Interviewer: The starting design is a nanobody against a bacterial ribonuclease P protein component.

The target reads: MQPGAHHGLPASDPTGIGTVGQPKPSQTLTREERIRQRPDFLLIQQRGIRTRGRYMTIVGLPNVRSISRLGVVAPRRLGKAVRRNRAKRRVRELFRHNKPLVGLDLVVLPRREFLDAPFAVLLDDYQSTLRRQVRSRRSV

The nanobody reads: EVQLVESGGGLVQAGGSLRLSCAASGSISSLHIMGWYRQAPGKQRVVVASIFRDGFTLYSNSVKGRFTISRDNAKNTVYLQMNSLKPEDTAVYYCWLLNTNGNYYWGQGTQVTVSS

A model of the two together, with the target as the first chain:
């Protein structure tokens, strides 16, 4: 929460993407921040908004929780288990540093080229792709 | 452009009921989800409920069983029936909608105050 809520600004942006969501940003990935149940994956993939980035696809769905959650789908065409696990670890790292303030359930699907890119490039792609998931606009 | 017109807030005693309404107009042909969140002064916003175009609903645990979200497709209006109100429900309630292109709109909010 920003100090000075009385600056005459309109009601706070509920998406919070790209803003500080906590007094001290959490860079851990807790058990409750993981999407682990098959029905949750199916719900998000059925009803979420799909946004394609250069190196990943993000499927996002607003949830009714106080936190955002992450699920990773690393398909076999990415390679062997070692490569798929590496991809999952990098997606988790991207999420840990860029948790949306609004409660979003995110399913991230790395594309084939994902592991070929430096982390800084993946971070830019992740942020750009996530920003297109929910673009806050004030109603008139 | 999208306009959201909220109504139905007010002051009510604990145990009472209120019904919030939110009428959406404008560029809403790609409407995906409508819902409500609330924010009390000095507190983080809390998502209350959402409803999809096909009528599927999600509720936060804090309101499940007490609040009901519904929609009237002919009027492009979403409702929040709030029963068994508690002082902890006191907040500004914001209507919001999400289009399939990712555009998220929220209203000006309506105050709900639940006195003990």
């Amino acid at each position: 929460m920003q100090p000075g809520a009385h600056h005459g600004l309109p009601a706070s942006d509920p998406t919070g993407i790209g803003t500080v969501g906590q007094p001290k940003p959490s860079q851990t990935l807790t058990r409750e921040e993981r999407i682990r149940q098959r029905p949750d994956f199916l719900l998000i993939q059925q009803r979420g908004i799909r946004t394609r980035g250069r190196y990943m696809t993000i499927v996002g769905l607003p949830n009714v929780r106080s936190i955002s959650r992450l699920g990773v789908v690393a398909p076999r065409r990415l390679g062997k288990a070692v490569r798929r696990n590496r991809a999952k670890r990098r997606v988790r790292e991207l999420f840990r540093h860029n948790k949306p303030l609004v409660g979003l359930d995110l399913v991230v699907l790395p594309r084939r080229e994902f592991l070929d890119a430096p982390f800084a490039v993946l971070l830019d792609d992740y942020q750009s792709t996530l920003r297109r998931q929910v673009r806050s606009r004030r109603s008139v | 452009e999208v306009q959201l017109v909220e109504s139905g807030g007010g002051l009510v005693q604990a145990g009472g009921s209120l019904r919030l309404s939110c009428a959406a107009s404008g560029s809403i042909s790609s409407l995906h989800i409508m819902g409500w969140y609330r924010q009390a002064p000095g507190k983080q916003r809390v998502v209350v409920a959402s409803i999809f175009r096909d009528g599927f609903t999600l509720y936060s645990n804090s309101v499940k069983g007490r609040f009901t979200i519904s929609r009237d497709n002919a009027k492009n209006t979403v409702y929040l029936q709030m029963n068994s109100l508690k002082p902890e429900d006191t907040a500004v309630y914001y209507c919001w909608l999400l289009n399939t292109n990712g555009n998220y709109y929220w209203g000006q909010g309506t105050q709900v105050t639940v006195s003990s």

With residues numbered sequentially along each chain, not by an antibody scheme, how does it sit?

Designer: Every structure and binding effect here is computed, not measured. The binder's CDR3 and following framework lie along the target's tail, Arg135 to Val140, joined by backbone hydrogen bonds. CDR1 and CDR2 gather around the target's Arg47, Leu61 and Pro62, while framework side chains meet its Pro14. This design is our first baseline.

Interviewer: Suppose we introduce His32Phe in CDR1, with Gly102Leu and Tyr104Gly in CDR3. What happens?

Designer: Predicted binding weakens sharply, and the candidate has no reliable placement. In the baseline, His32 hydrogen-bonds to the backbone of target Arg47, Gly102 pairs with Arg135, and Tyr104 covers Thr15 and Val134. Phenylalanine cannot make that side-chain bond and glycine has no ring, but the effects are inseparable.

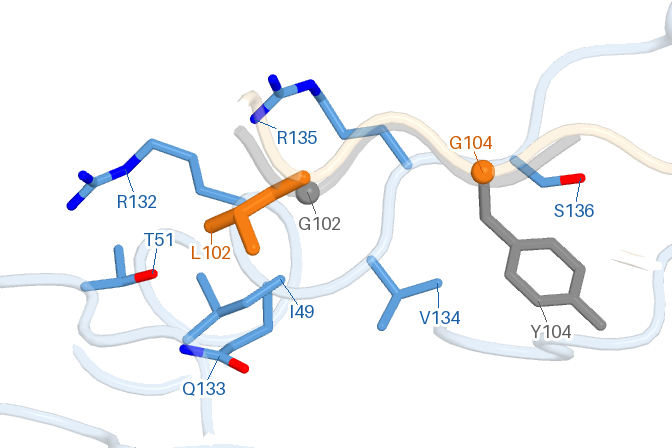
Tyr104Gly and Gly102Leu, overlaid on the earlier pose near target Ile49, Val134 and Arg135, with old side chains gray, new ones orange and target residues blue. These views use one predicted model apiece and draw its polar contacts as dashes; some don't hold up in repeat predictions, and the text doesn't count them.

Interviewer: If we swap in Ile33Tyr in CDR1, plus Phe52Leu and Asp54Asn in CDR2, does the hold change?

Designer: Yes, it is predicted to loosen greatly, with no dependable pose. Ile33 rests on target Pro62, Phe52 on Arg47 and Leu61, and Asp54 forms a salt bridge with Arg47. Losing both a ring and a charge beside that arginine may be costly.

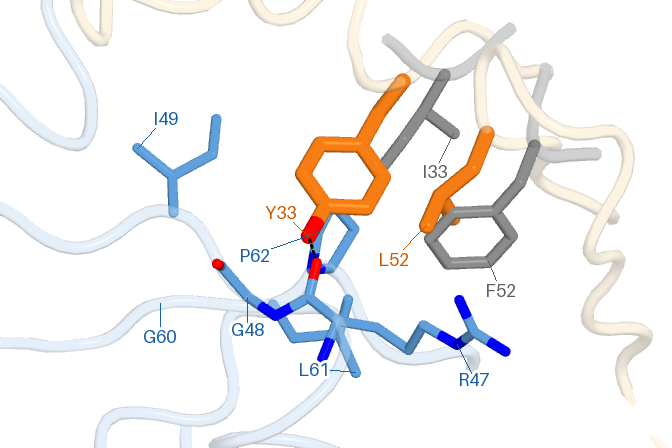
Ile33Tyr and Phe52Leu near target Arg47, Leu61 and Pro62.

Interviewer: My colleague thinks Tyr105His, in CDR3, binds more poorly than the baseline. Do the predictions agree?

Designer: Yes, by a wide margin. Histidine still lies against target Arg137, although binder Asn103 loses its hydrogen bond to that residue. Tyrosine's larger ring may suit arginine better, but the contacts hardly explain so large a drop.

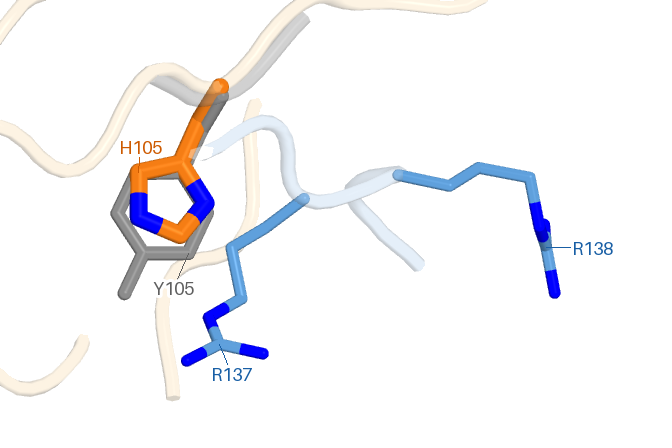
Tyr105His beside target Arg137 and Arg138.

Interviewer: How do you evaluate Phe52Leu with Phe56Thr, both in CDR2?

Designer: Computed affinity falls steeply, and the pose becomes uncertain. Both original rings lie against target Arg47, with Phe52 also reaching Leu61 and Phe56 reaching Leu43. Smaller side chains probably cover this patch less well.

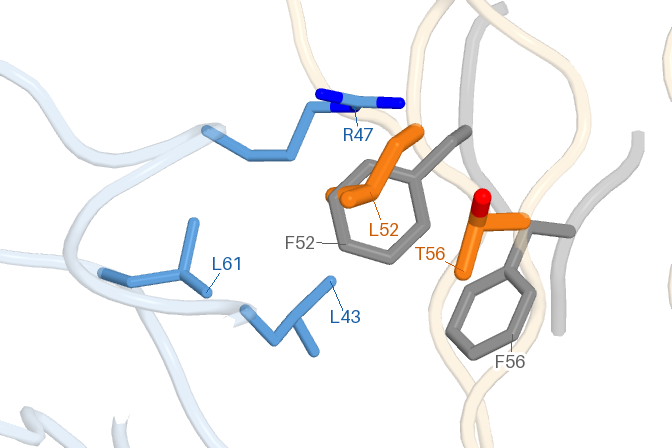
Phe52Leu and Phe56Thr near target Leu43, Arg47 and Leu61.

Interviewer: What would Tyr59Trp in CDR2 do alongside Gly102Lys and Tyr104Trp?

Designer: Binding would probably weaken. Position 59 only grazes target Val64 either way. Lys102 adds contact with Ile49 and hydrogen bonds to Thr51 and the Arg50 backbone. Trp104 keeps tyrosine's contacts and reaches Pro62, which binder Leu98 loses. Extra contacts evidently need not mean a better fit.

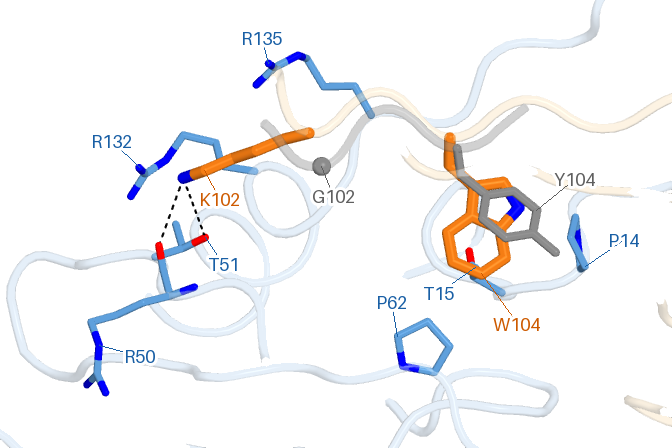
Tyr104Trp and Gly102Lys near target Arg50, Thr51, Pro62 and Arg135.

Interviewer: Does the binder hold differently with Thr100Tyr and Tyr105Lys in CDR3?

Designer: Its modelled hold is far weaker, with no trustworthy placement. Thr100 only skims target Ile49, whereas Tyr105 lies against Arg137. Lysine would bring positive charge to an arginine-rich tail, a plausible penalty, though Tyr100 may contribute.

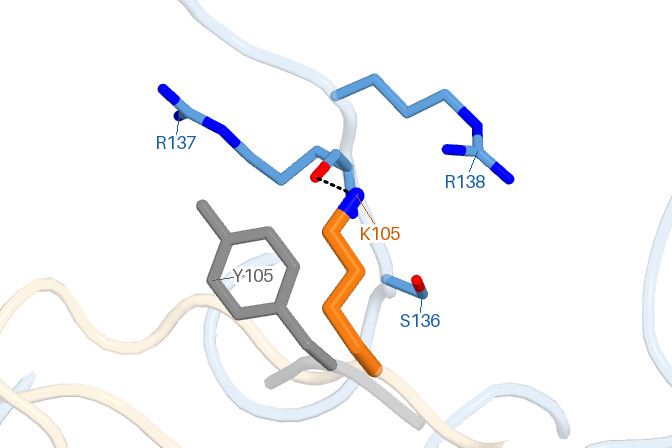
Tyr105Lys near target Ser136, Arg137 and Arg138.

Interviewer: Would my colleague be right to expect poorer binding from Ile33Met with Asn99Asp in CDR3?

Designer: No, it is predicted to bind more strongly, and becomes the baseline. Met33 keeps the contact with target Pro62, and position 99 still only brushes Ile49. Binder Leu4 trades packing against Ser139 for a backbone hydrogen bond. Flexible methionine may fit better, or aspartate may complement this basic target; the contacts don't decide it.

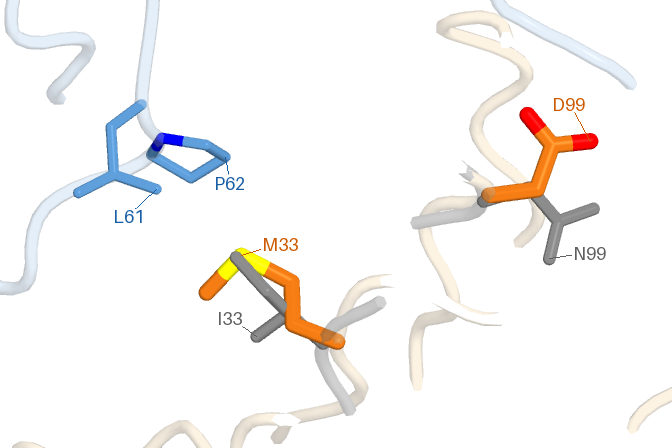
Ile33Met and Asn99Asp, with target Leu61 and Pro62.

Interviewer: What is the effect of Gly102Glu alone?

Designer: Predicted affinity decreases greatly, and no convincing pose remains. Gly102 pairs its backbone with target Arg135. A carboxylate might be poorly accommodated beside nonpolar Ile49, so acid doesn't suit every site on a basic target.

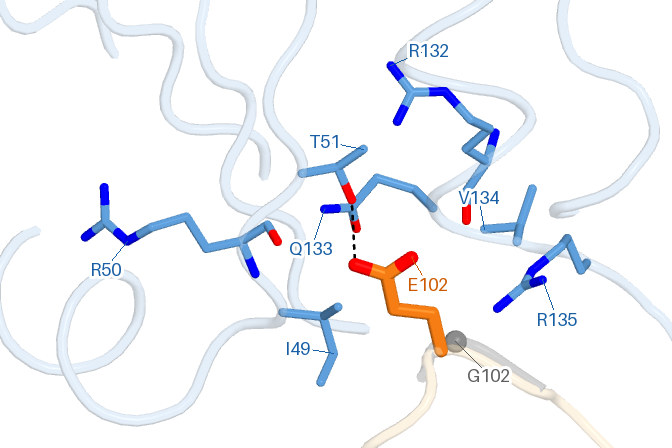
Gly102Glu near target Ile49, Arg132 and Arg135.

Interviewer: Suppose CDR2 takes Phe52Glu, Phe56Trp and Leu58Val. What follows?

Designer: Binding would likely be much weaker, and the placement is unresolved. The original residues cover target Leu43, Arg47, Leu61 and Val64. Glutamate might attract Arg47, but would cover Leu61 poorly. Its share of the loss is unknown.

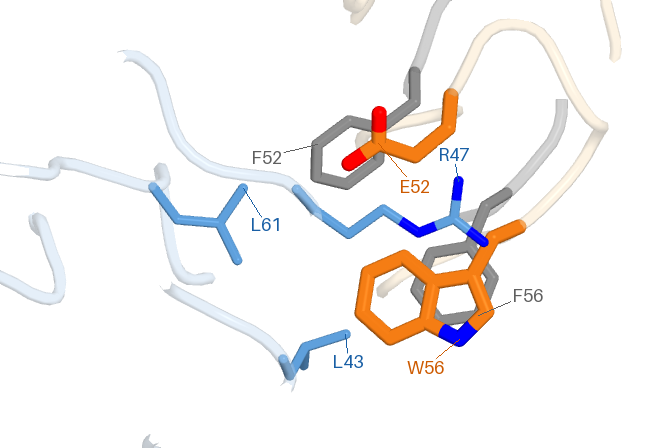
Phe52Glu and Phe56Trp near target Leu43, Arg47 and Leu61.

Interviewer: If we swap in His32Arg, is the grip any different?

Designer: Yes, the computed grip is much poorer. Arginine retains histidine's bond to the target Arg47 backbone and its contact with Ile49. Elsewhere, binder Val2 gains a backbone bond to Val140 while Leu4 loses its bond to Ser139. Repulsion from Arg47 is possible, but the contacts say little.

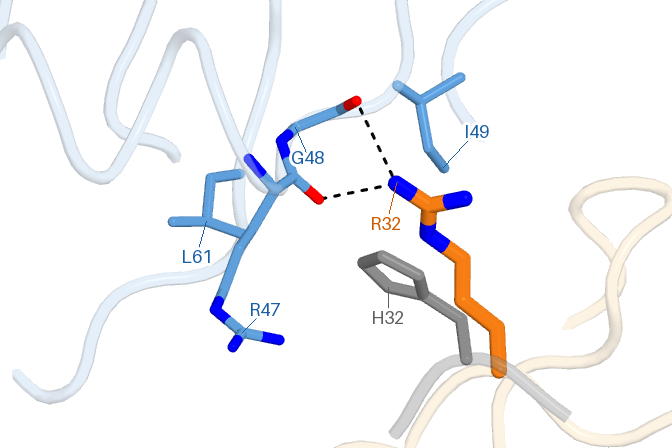
His32Arg beside target Arg47, Ile49 and Leu61.

Interviewer: Is my colleague right that Leu58Asn should bind less well?

Designer: Yes, according to the prediction. Leucine sits against target Val64, which asparagine scarcely reaches. A polar amide is probably a poor partner for valine, and binder Trp106's added contact with Arg138 doesn't compensate.

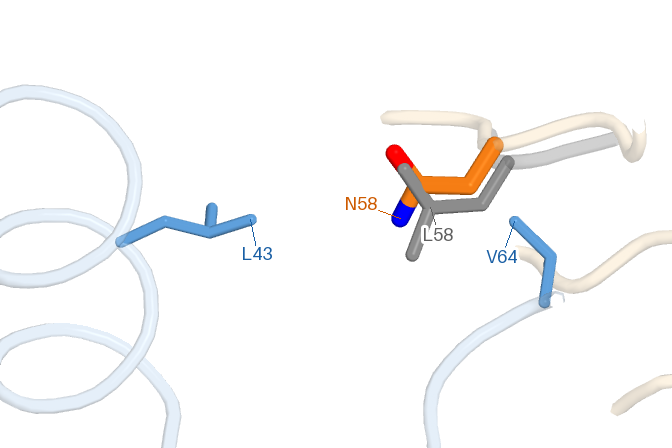
Leu58Asn near target Leu43 and Val64.

Interviewer: How would you assess Gly102Tyr with Tyr104Thr?

Designer: Expected affinity drops heavily, without a credible pose. Both positions normally pair with the target tail's backbone. Threonine probably cannot replace Tyr104's coverage of Thr15 and Val134, and a ring at 102 may crowd the pairing.

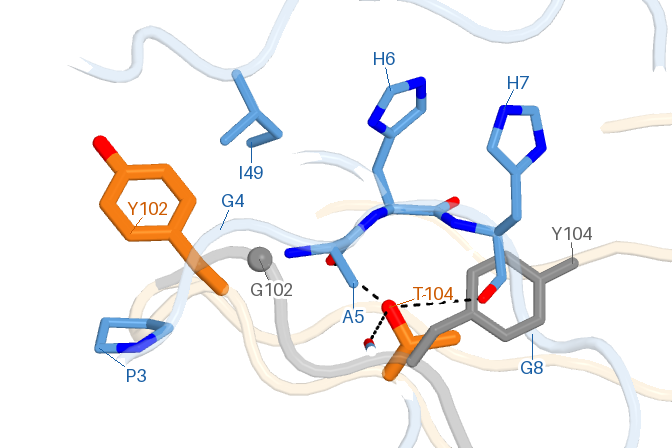
Tyr104Thr and Gly102Tyr, with target Pro3 through Gly8, Ile49 and Arg135.

Interviewer: What happens with Ile28Thr and Ser30Asn in CDR1, together with Gly102Ala?

Designer: Binding would likely improve, so this becomes the baseline. Positions 28 and 30 make no lasting target contact, before or after. Ala102 keeps the backbone bond to target Arg135 and adds contact with Ile49 and Gln133. Binder Trp96 and Tyr104 now reach Pro62, and Trp106 reaches Arg138, while Asn103 loses its Arg137 bond. The methyl may fill a gap, though this candidate cannot isolate it.

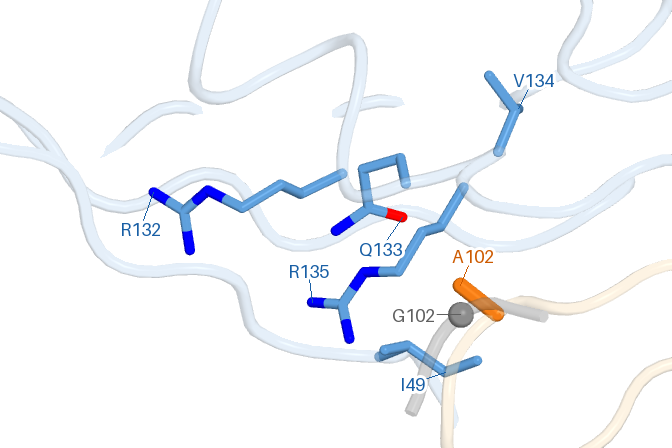
Gly102Ala among target Ile49, Gln133 and Arg135.

Interviewer: Do Leu58Gln, Leu98Trp in CDR3 and Ala102Gly together alter the hold?

Designer: Yes, it is predicted to slip badly. Gln58 only skims target Leu43, which leucine now rests against, and Gly102 gives up Ile49 and Gln133. Trp98 extends beyond Ile49 and Pro62 to Leu61 and Val134, but binder Tyr104 loses Pro62. The larger ring may displace its neighbor, and new hydrogen bonds to the tail don't offset the losses.

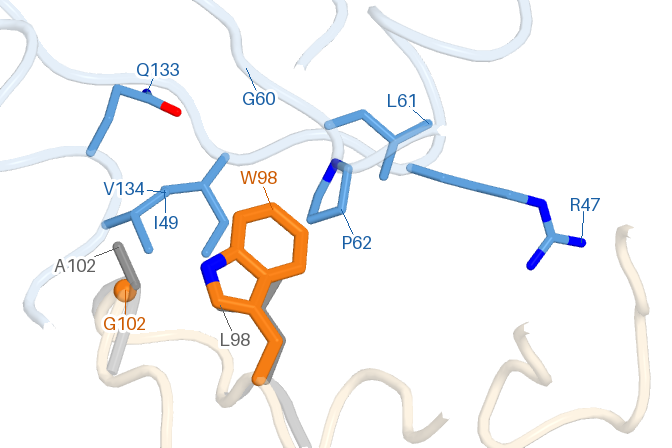
Leu98Trp and Ala102Gly near target Ile49, Pro62, Gln133 and Val134.

Interviewer: My colleague expects weaker binding from Asn101Tyr in CDR3. What is your opinion?

Designer: The prediction is stronger binding, and we carry it forward as the baseline. Asn101 hardly meets target Arg135 in the preceding model, whereas Tyr101 hydrogen-bonds to it through its backbone. Binder Leu4, Arg45 and Leu58 also gain contact with Val140, Asp13 and Val64, respectively. Tyrosine may help by settling the loop rather than by touching the target with its ring.

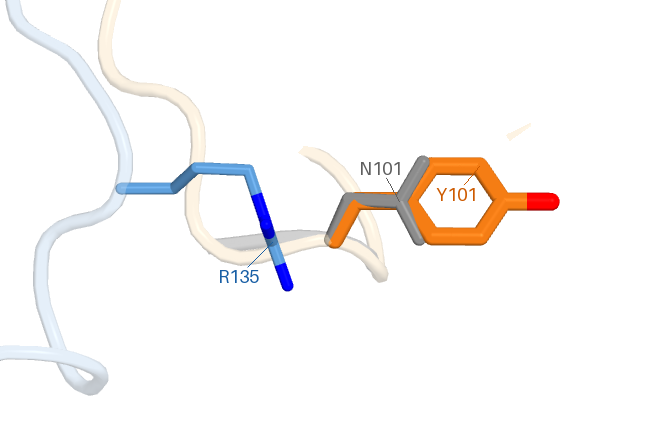
Asn101Tyr beside target Arg135.

Interviewer: And what is the effect of Ala102Gly by itself?

Designer: Computed affinity decreases. The backbone bond to target Arg135 survives, but contact with Ile49 and Gln133 disappears, as do the gains at binder Leu4, Arg45 and Leu58. Tyr104 picks up backbone bonds to Arg135 and Arg137, suggesting a shifted pairing. This isolates alanine's benefit, probably from filling space and restraining the backbone.

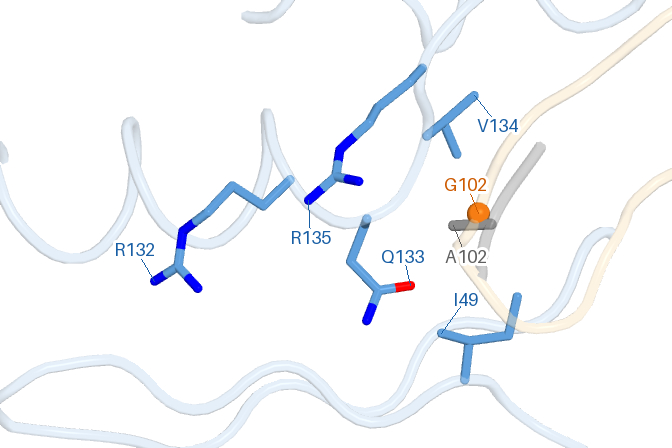
Ala102Gly near target Ile49, Gln133 and Arg135.

Interviewer: Suppose we introduce Leu98Tyr. What then?

Designer: Binding would probably weaken. Tyrosine keeps leucine's contacts with target Ile49 and Pro62 and adds a hydrogen bond to the Gln133 backbone. Other contacts rearrange, with binder Arg45 losing Asp13 and Leu4 exchanging Val140 for Ser139. A ring here may nudge the binder out of its preferred seat.

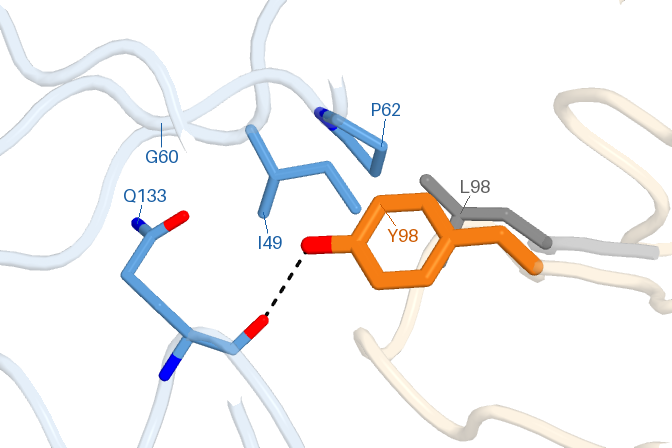
Leu98Tyr near target Ile49, Pro62 and Gln133.

Interviewer: If we swap in Met33Leu, Phe56Lys and Ala102Gly, does it hold differently?

Designer: Yes, the modelled hold is far weaker. Leu33 still meets target Pro62, and Lys56 still meets Leu43 and Arg47, though now with like charge beside the arginine. Gly102 again loses Ile49 and Gln133. That reversion costs something alone, and the other mutations probably deepen the loss.

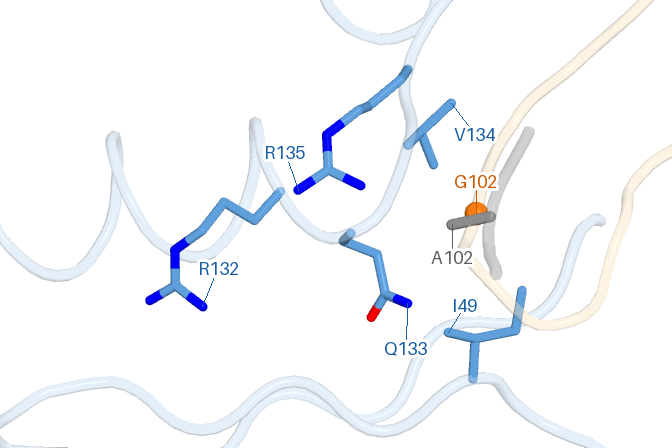
Ala102Gly with target Ile49, Gln133, Val134 and Arg135.

Interviewer: Which design comes out best overall?

Designer: The one carrying Ile28Thr, Ser30Asn, Ile33Met, Asn99Asp, Asn101Tyr and Gly102Ala. It is predicted to bind far better than the start, with a confidently modelled interface.

Its sequence is: EVQLVESGGGLVQAGGSLRLSCAASGSTSNLHMMGWYRQAPGKQRVVVASIFRDGFTLYSNSVKGRFTISRDNAKNTVYLQMNSLKPEDTAVYYCWLLDTYANYYWGQGTQVTVSS

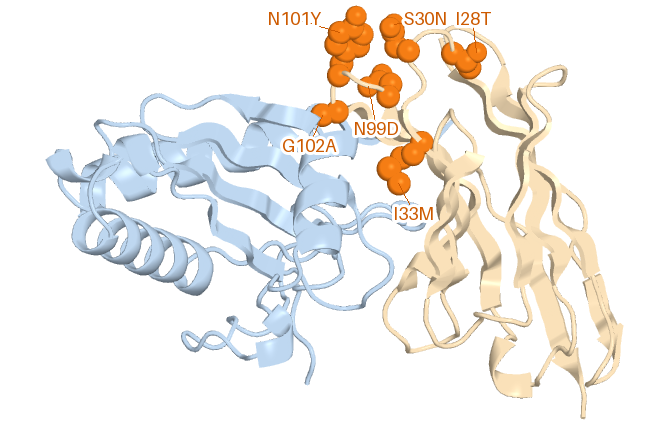
The whole final complex, with the target pale blue, the binder pale orange and side chains differing from the start as orange spheres.

Interviewer: What does this target want from a binder?

Designer: The predictions favor backbone pairing with its tail, supported by well-fitted side chains. In the binder, that means Tyr101, a small alanine at 102 against target Ile49 and Gln133, and aromatic Tyr104, Tyr105 and Trp106 along the tail. Framework Tyr37 and Arg45 hold the target's stretch around Pro14.

Around target Arg47, they favor the binder's hydrogen-bonding His32, acidic Asp54, and the rings of Phe52 and Phe56, although the evidence for those CDR2 residues comes from combined mutations. Nonpolar Met33 and Leu98 suit target Pro62, and Leu58 suits Val64.

They disfavor arginine at binder position 32, polar amides at 58, bulky rings at 98, glutamate or glycine at 102, and histidine at 105. Added positive charge near the target's arginines also looks risky, and an extra contact seems worthwhile only when the rest of the interface stays well seated.